# Tuning an antibody Fv against an HTH crp-type domain

The target is an HTH crp-type domain-containing protein from Gammaproteobacteria. Its binding site is mostly helical and mixes hydrophobic side chains with charged ones.

Target sequence: MIRSLAALVRRLSGNIRTLALKNIYSRLIHLLESRAQQEGDHRVIHERLTHQLMADMIGASREMVSRIMSDLSKGGYIETSRESICIKRRLPSGW

Starting Fv: VH: QVQLVQSGAEVKKPGASVKVSCKAFGYTFTRSIIHWVRQAPGQGLEWVGWILIGDDLMNYAQKFQGRVTMTRDTSISTAYMELSRLRSDDTAVYYCARYDYTEDIEDIWGQGTMVTVSS VL: DIQMTQSPSSVSASVGDRVTIACRASESIGKLLNWYQQRPGKAPQLLIYAATNLESGVPSRFSGSGSGTDFTLTINSLQPEDFATYYCQQDSISGSTFGGGTKLEIK

Folding the sequences together gives this model.
């Protein structure tokens, strides 16, 4: 039960920001999947997508994109080089 | 030099709120994520949440959802953590820490802020 | 939230010993695992990031291994300054969790 308007506003504000974070994540995953080409058992993005460029394309900060890309790499989902991004496993759709 | 400097110790009564500040020096504040971590006396580390400074987006541990608010003021390079409806088991040292995932390391911790909740 | 189980909770060892500390995640976290050292009265300090990488300035007697759910911190040739509490931490955009800690006491 909501006891006050202030408590309700705090709950709604938290939910909105959580959705915004998940939406940015989903947009980045969609971008990566839309640019990948099937090459054997892997999918590869053969173009130079800098974190700043990806950020501009999905409407997020470079720092947010860098955080997500770092997590994906450490999780074993991608491997990056100067000229390409290799998608090694199906990218998580969410958390 | 890069550092995080936190506000001083606080003594609060149950039911009150506390707002701890964390001022950043020596780097581009908007290019960071600030974690808040607490440690009750004699206990382990507990993650409270993080705030992505540039985007003003945050993620809180489930335990604190609804009681914690993380904010920042980029004009003075300062992050804040406010914890409401304090209980005695919120007594802890509260740390802020900078995460710099462009280098895949967490660089800098603040000195800690002791918050004591007693009746 | 992902749970991190750390063992043992404490260990006593002599200078020169090899000490191993374990950390287990409730689900696979890849290499999204850090190790911290905390000396009494001090803030934690990063030792190892991404499961296996030594932070700059950390002595080579420290090493990390593992991926997925099971991780290990090893201290070879224990030194007196290694008296501290050690924490593992899972960290990702979806959240973060620390292990319960391992207190290392030097005999």
């Amino acid at each position: 039960m909501i006891r006050s308007l202030a408590a309700l506003v705090r709950r709604l504000s938290g939910n909105i920001r959580t959705l915004a974070l998940k939406n940015i994540y989903s947009r980045l995953i969609h971008l990566l999947e839309s640019r990948a080409q099937q090459e054997g058992d892997h999918r590869v993005i053969h173009e130079r997508l800098t974190h700043q460029l990806m950020a501009d394309m999905i409407g997020a900060s470079r720092e947010m994109v860098s955080r997500i890309m770092s997590d994906l790499s450490k999780g074993g989902y991608i491997e990056t080089s100067r000229e390409s991004i290799c998608i090694k496993r199906r990218l998580p759709s969410g958390w | 030099q890069v550092q995080l400097v936190q506000s001083g110790a606080e003594v609060k009564k149950p039911g009150a709120s506390v707002k701890v500040s964390c001022k950043a020096f020596g780097y581009t504040f908007t290019r960071s994520i600030i974690h808040w971590v607490r440690q009750a006396p004699g206990q382990g580390l507990e993650w409270v949440g993080w705030i992505l400074i540039g985007d003003d987006l945050m993620n809180y541990a489930q335990k604190f959802q609804g009681r914690v608010t993380m904010t920042r003021d980029t004009s003075i390079s300062t992050a804040y953590m406010e914890l409401s409806r304090l209980r005695s088991d919120d007594t802890a040292v509260y740390y802020c820490a900078r995460y710099d995932y462009t280098e895949d390391i967490e660089d800098i911790w603040g000195q800690g802020t002791m918050v004591t909740v007693s009746s | 939230d992902i749970q991190m189980t750390q063992s043992p909770s404490s260990v006593s060892a002599s200078v020169g010993d090899r000490v191993t500390i374990a950390c287990r995640a409730s689900e696979s976290i890849g290499k999204l695992l850090n190790w911290y050292q905390q000396r009494p009265g001090k803030a934690p300090q990063l030792l190892i990031y991404a499961a296996t990488n030594l932070e700059s300035g950390v002595p080579s007697r420290f090493s990390g291994s593992g991926s997925g759910t099971d991780f290990t911190l090893t201290i070879n040739s224990l030194q007196p300054e290694d008296f501290a509490t050690y924490y593992c931490q899972q960290d990702s955009i979806s959240g973060s969790t620390f292990g319960g800690g391992t207190k290392l006491e030097i005999k």

Numbering runs sequentially along each chain. Target L21, M64, I68 and W95 offer nonpolar surface, while target E63, R67, D71 and K74 supply charge. All structures and binding outcomes here are computed rather than measured. Each step is compared with the parent, meaning the best design so far.

## 1. Heavy-chain R31->K and N59->S

As far as binding the target goes, this pair is predicted to be detrimental. Heavy-chain R31 forms a salt bridge with target E63. Lysine still touches E63, but loses the bridge and sits near the like charge of target R62. Heavy-chain S59 gives up a glancing contact with target L21. The lost bridge is the likelier cause, though neither mutation is tested alone. The parent stays.

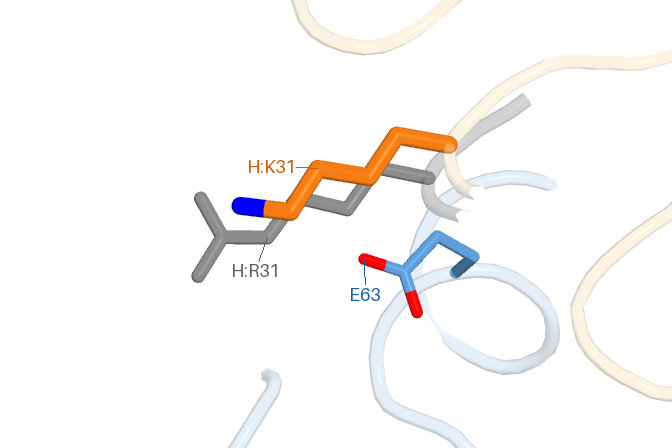
Heavy-chain R31->K beside target E63, with the old side chain gray, the new one orange and the target's residues blue. Throughout, dashed lines are the polar contacts of just the one model drawn; the text follows the consensus of the predictions, so the two can differ.

## 2. Light-chain S92->R

Computed against the parent, light-chain S92->R is strongly negative for binding. The serine hydrogen-bonds to target R67 through its backbone, and the variant cannot be placed reliably. Arginine could in principle keep a backbone bond, so the trouble may be its bulk or its positive charge near R67. Serine stays.

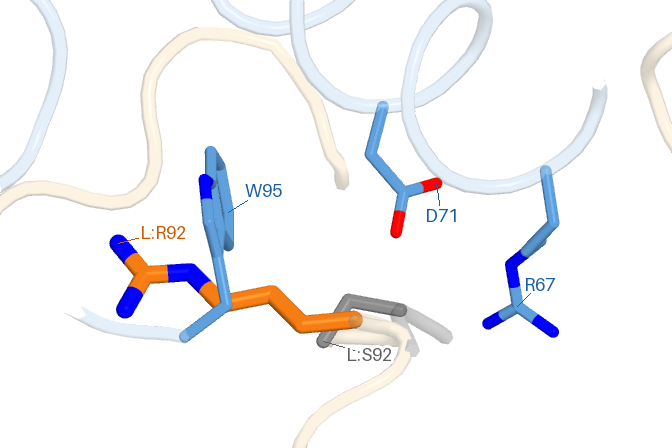
Light-chain S92->R with target R67, D71 and W95.

## 3. Light-chain I93->L

Against the parent, the light-chain I93->L variant loses heavily on predicted affinity. Isoleucine nestles among target L21, R67, I68 and W95, while its backbone bonds to target D71. With leucine, no dependable complex emerges, so the parent stays. These side chains are isomers, which suggests that shape matters here as well as hydrophobicity.

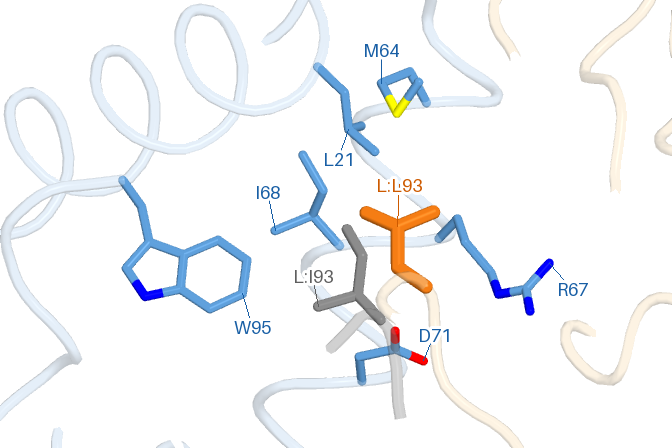
Light-chain I93->L among target L21, M64, R67, I68, D71 and W95.

## 4. Heavy-chain T102->F with light-chain A50->Q and S94->E

This variant is predicted to be sharply affinity-lowering. In the parent, heavy-chain T102 grazes target R62 and S66, light-chain A50 meets target K74, and light-chain S94 rests against target W95. All three replacements are larger, so crowding is plausible, but the variant's placement is too uncertain to assign blame. None is kept.

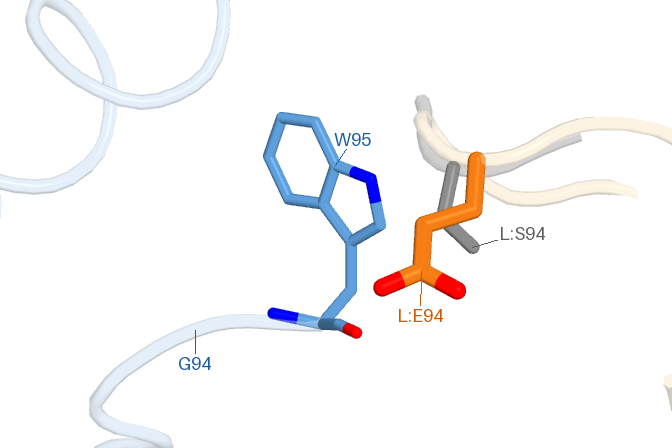
Light-chain S94->E near target G94 and W95, with the variant laid onto the parent's pose.

## 5. Heavy-chain L52->F and light-chain N53->S

For binding the target, this pair is predicted to be beneficial. In CDR-H2, L52 touches target M64, whereas phenylalanine reaches both M64 and R67. Heavy-chain D55 also gains contact with M64. An aromatic face suits both methionine and arginine, and light-chain position 53 has no lasting contact before or after. The ring is therefore a plausible explanation, though it is not isolated. Both mutations carry forward.

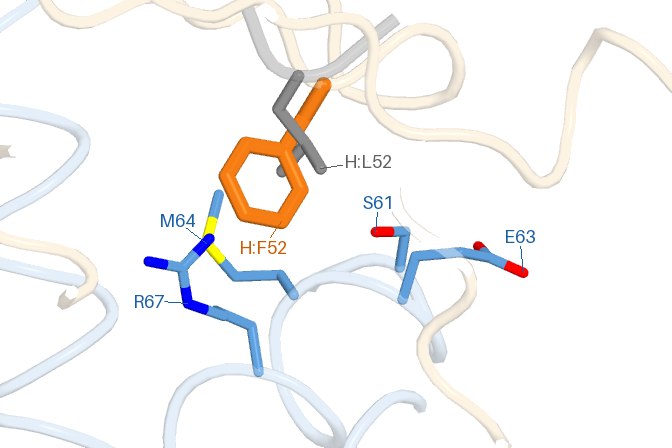
Heavy-chain L52->F with target S61, E63, M64 and R67.

## 6. Light-chain D91->Y

The computed outcome of light-chain D91->Y versus the parent is strongly negative for binding. This CDR-L3 aspartate forms a salt bridge with target R67. Tyrosine removes the charge and adds a large ring, either of which could explain why no convincing bound arrangement appears. Aspartate stays.

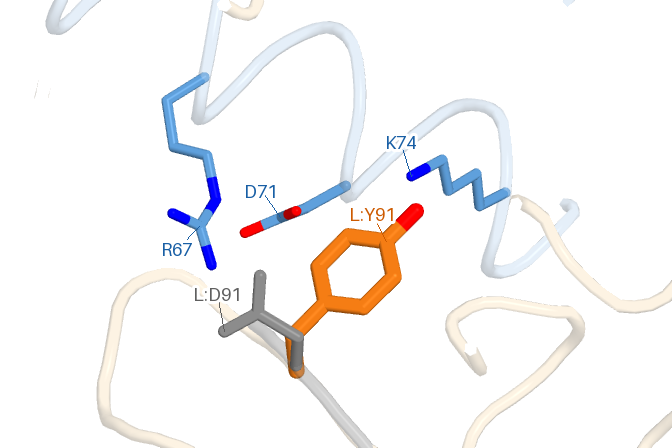
Light-chain D91->Y near target R67, D71 and K74, with the variant laid onto the parent's pose.

## 7. Heavy-chain Y101->F

Against the parent, heavy-chain Y101->F loses by a wide margin on modelled affinity. The CDR-H3 tyrosine lies against target S66, while phenylalanine contacts target R67 instead. Only a hydroxyl is removed, and it has no evident hydrogen bond to the target, so the contacts do not explain the size of the loss. Tyrosine stays.

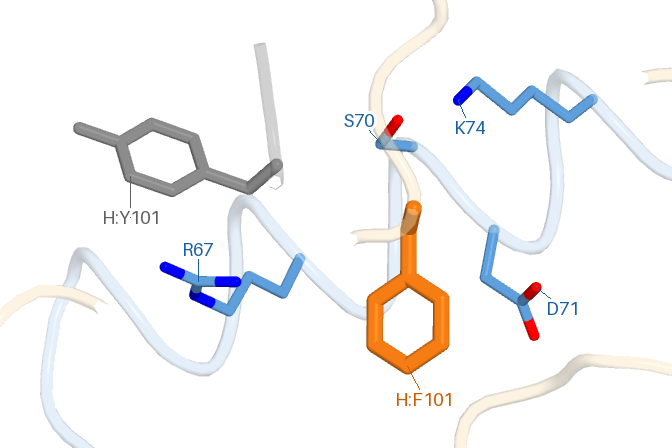
Heavy-chain Y101->F near target R67, S70, D71 and K74, with the parent laid onto the variant's pose.

## 8. Heavy-chain R31->Y and D55->M

This variant is classed as strongly affinity-lowering in the prediction. Heavy-chain R31 pairs with target E63, despite lying near target R62. Heavy-chain D55 hydrogen-bonds to the backbone and side chain of target S61. Neither replacement preserves that charged chemistry, and the variant has no trustworthy placement. Either loss could be responsible, and both mutations are dropped.

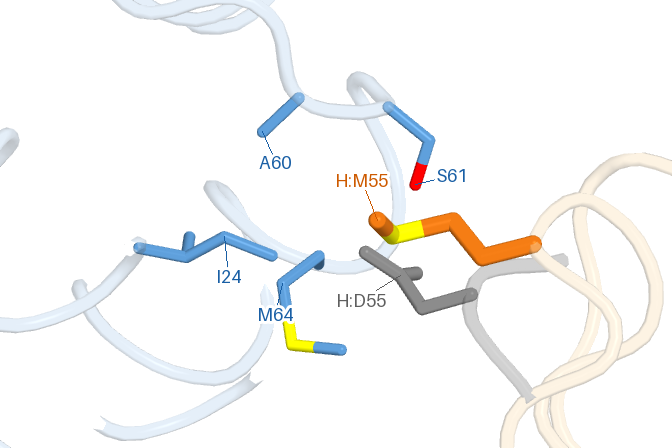
Heavy-chain D55->M with target I24, A60, S61 and M64.

## 9. Heavy-chain Y99->L

As far as predicted binding goes, heavy-chain Y99->L is beneficial. The CDR-H3 tyrosine leans on target R67, yet leucine makes no persistent target contact, so contacts alone do not explain the gain. Perhaps the smaller side chain lets the loop or R67 settle more comfortably. Leucine joins the parent.

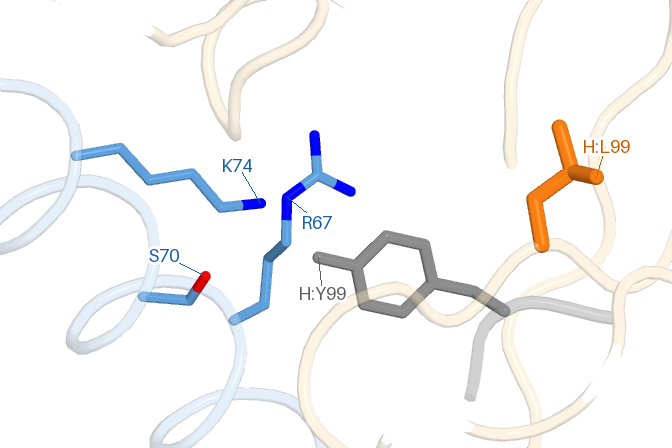
Heavy-chain Y99->L with target R67, S70 and K74.

## 10. Light-chain D91->K

Computed against the parent, light-chain D91->K is strongly negative for binding. Reversing the charge removes the salt bridge to target R67, and lysine finds no stable target partner. Heavy-chain D100 pairs with R67 instead, and light-chain L32 reaches target G75, but heavy-chain R31 and D55 lose contacts with target E63 and S61, respectively. Together with step 6, this suggests that R67 needs an acid at this particular position. The parent stays.

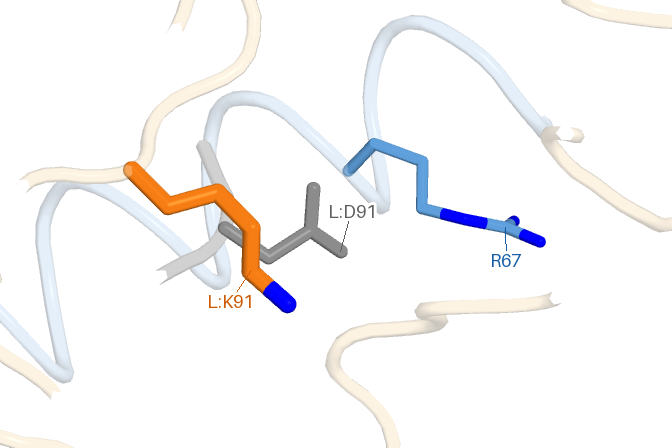
Light-chain D91->K with target R67.

## 11. Heavy-chain D55->L

Against the parent, the heavy-chain D55->L variant loses badly on expected affinity. Aspartate touches target S61 and M64 and hydrogen-bonds to S61. Leucine has a similar branched outline but no polar side-chain atoms, and the modelled complex becomes unreliable. This single mutation points to the importance of those hydrogen bonds more clearly than step 8 does. Aspartate stays.

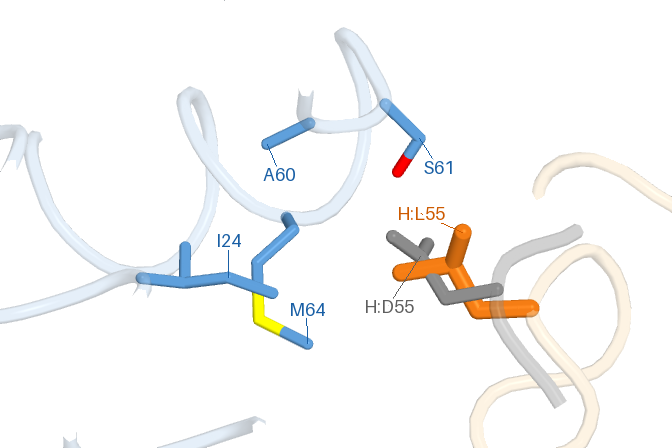
Heavy-chain D55->L with target I24, A60, S61 and M64.

## 12. Heavy-chain D100->P and E103->P with light-chain I93->M

This variant is predicted to be affinity-enhancing. Light-chain M93 keeps the contacts with target I68 and W95 and the backbone bond to D71, while trading L21 for M64 and R67. Elsewhere, heavy-chain L57 meets target A20 and L21, and light-chain Y49 gains a hydrogen bond to target K74.

Neither CDR-H3 position holds a target contact before or after. The prolines may stiffen that loop, and flexible methionine may fit where leucine does not, but their contributions cannot be separated. All three carry forward.

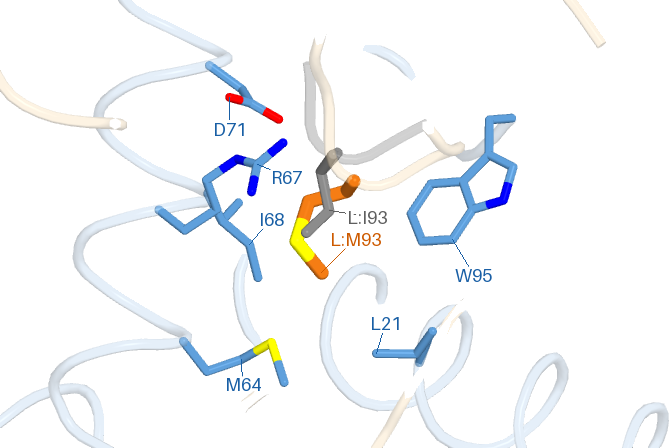
Light-chain I93->M among target L21, M64, R67, I68, D71 and W95.

## 13. Heavy-chain F52->W

For binding the target, heavy-chain F52->W is predicted to be detrimental. Both rings touch target E63, M64 and R67, but their neighbours shift. Heavy-chain I33 loses R67, and heavy-chain W50 switches from target L21 to R67. The larger indole seems to disturb the surrounding packing without reaching anything new. Phenylalanine stays.

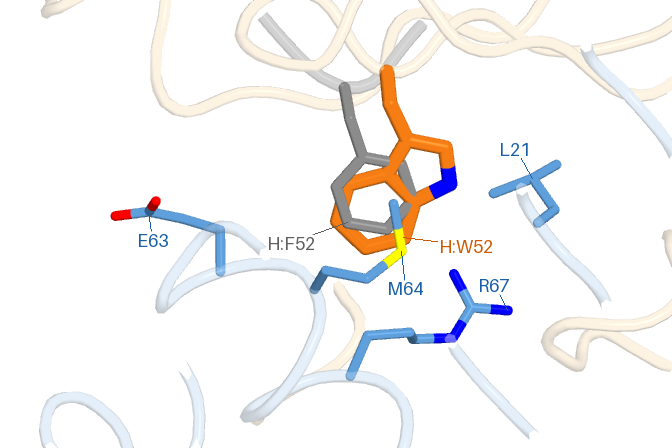
Heavy-chain F52->W with target L21, E63, M64 and R67.

## 14. Heavy-chain F52->M and M58->T with light-chain S94->F

The computed outcome versus the parent is negative for binding. Heavy-chain M52 no longer reaches target R67, and T58 only brushes target R17 and L21, where M58 sits against R17. Light-chain F94 adds target Y25 and G94 to the existing W95 contact. Among other shifts, light-chain M93 leaves target M64 and R67 for Y25. The new contacts may not repay those lost around R67, though no mutation is isolated. None is kept.

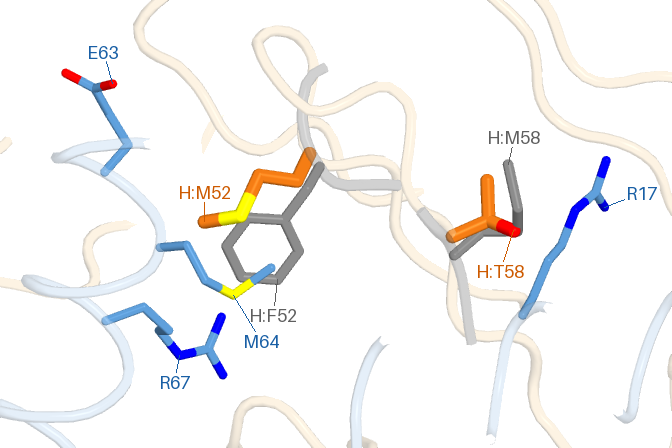
Heavy-chain F52->M and M58->T with target R17, E63, M64 and R67.

## 15. Light-chain G30->R

Against the parent, light-chain G30->R loses on predicted affinity. The CDR-L1 glycine skims target K74 and G75. Arginine hydrogen-bonds to the G75 backbone but approaches positively charged target R89, while light-chain K31 and Y49 lose their hydrogen bonds to K74. Repulsion, or the loss of glycine's backbone freedom, may outweigh the new bond. Glycine stays.

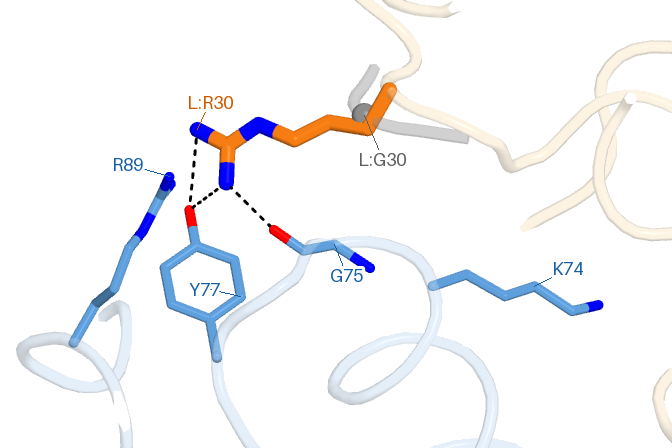
Light-chain G30->R with target K74, G75, Y77 and R89.

## The resulting design

The best design comes from step 12, and its predicted binding is far better than the starting Fv's, with a confidently modelled interface. It carries heavy-chain L52->F, Y99->L, D100->P and E103->P, plus light-chain N53->S and I93->M.

Final Fv: VH: QVQLVQSGAEVKKPGASVKVSCKAFGYTFTRSIIHWVRQAPGQGLEWVGWIFIGDDLMNYAQKFQGRVTMTRDTSISTAYMELSRLRSDDTAVYYCARLPYTPDIEDIWGQGTMVTVSS VL: DIQMTQSPSSVSASVGDRVTIACRASESIGKLLNWYQQRPGKAPQLLIYAATSLESGVPSRFSGSGSGTDFTLTINSLQPEDFATYYCQQDSMSGSTFGGGTKLEIK

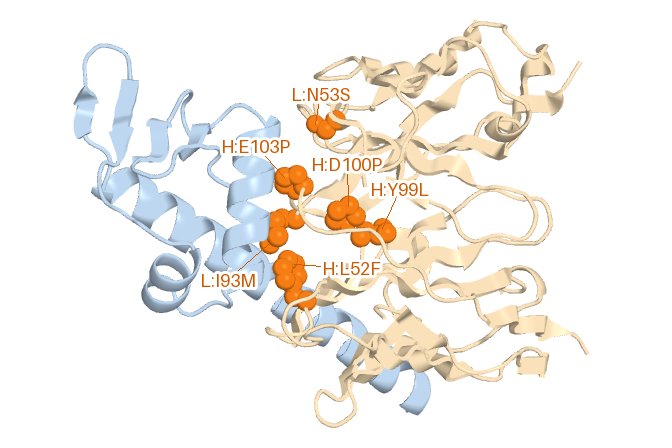
The whole final complex, with the target pale blue, the binder pale orange and side chains that differ from the start as orange spheres.

## What this target wants

The predictions favor an interface organised around target R67 and M64. Light-chain D91 supplies the countercharge to R67, and heavy-chain F52 covers both residues, faring better than the larger tryptophan. Light-chain position 93 suits a hydrophobic side chain of the appropriate shape against target I68 and W95: isoleucine or methionine, the latter tested only alongside the prolines.

Around this centre, the predictions favor heavy-chain D55 for hydrogen bonds to target S61, tyrosine at heavy-chain 101, and leucine over tyrosine at heavy-chain 99. Arginine at heavy-chain 31 appears to suit target E63, though that evidence comes from paired mutations.

They argue against removing the acid at light-chain 91 or heavy-chain 55, placing arginine at light-chain 30 or 92, and disturbing the light-chain hydrogen bonds to target K74. Even conservative mutations deserve caution, since light-chain I93->L and heavy-chain Y101->F both bring large losses in predicted binding.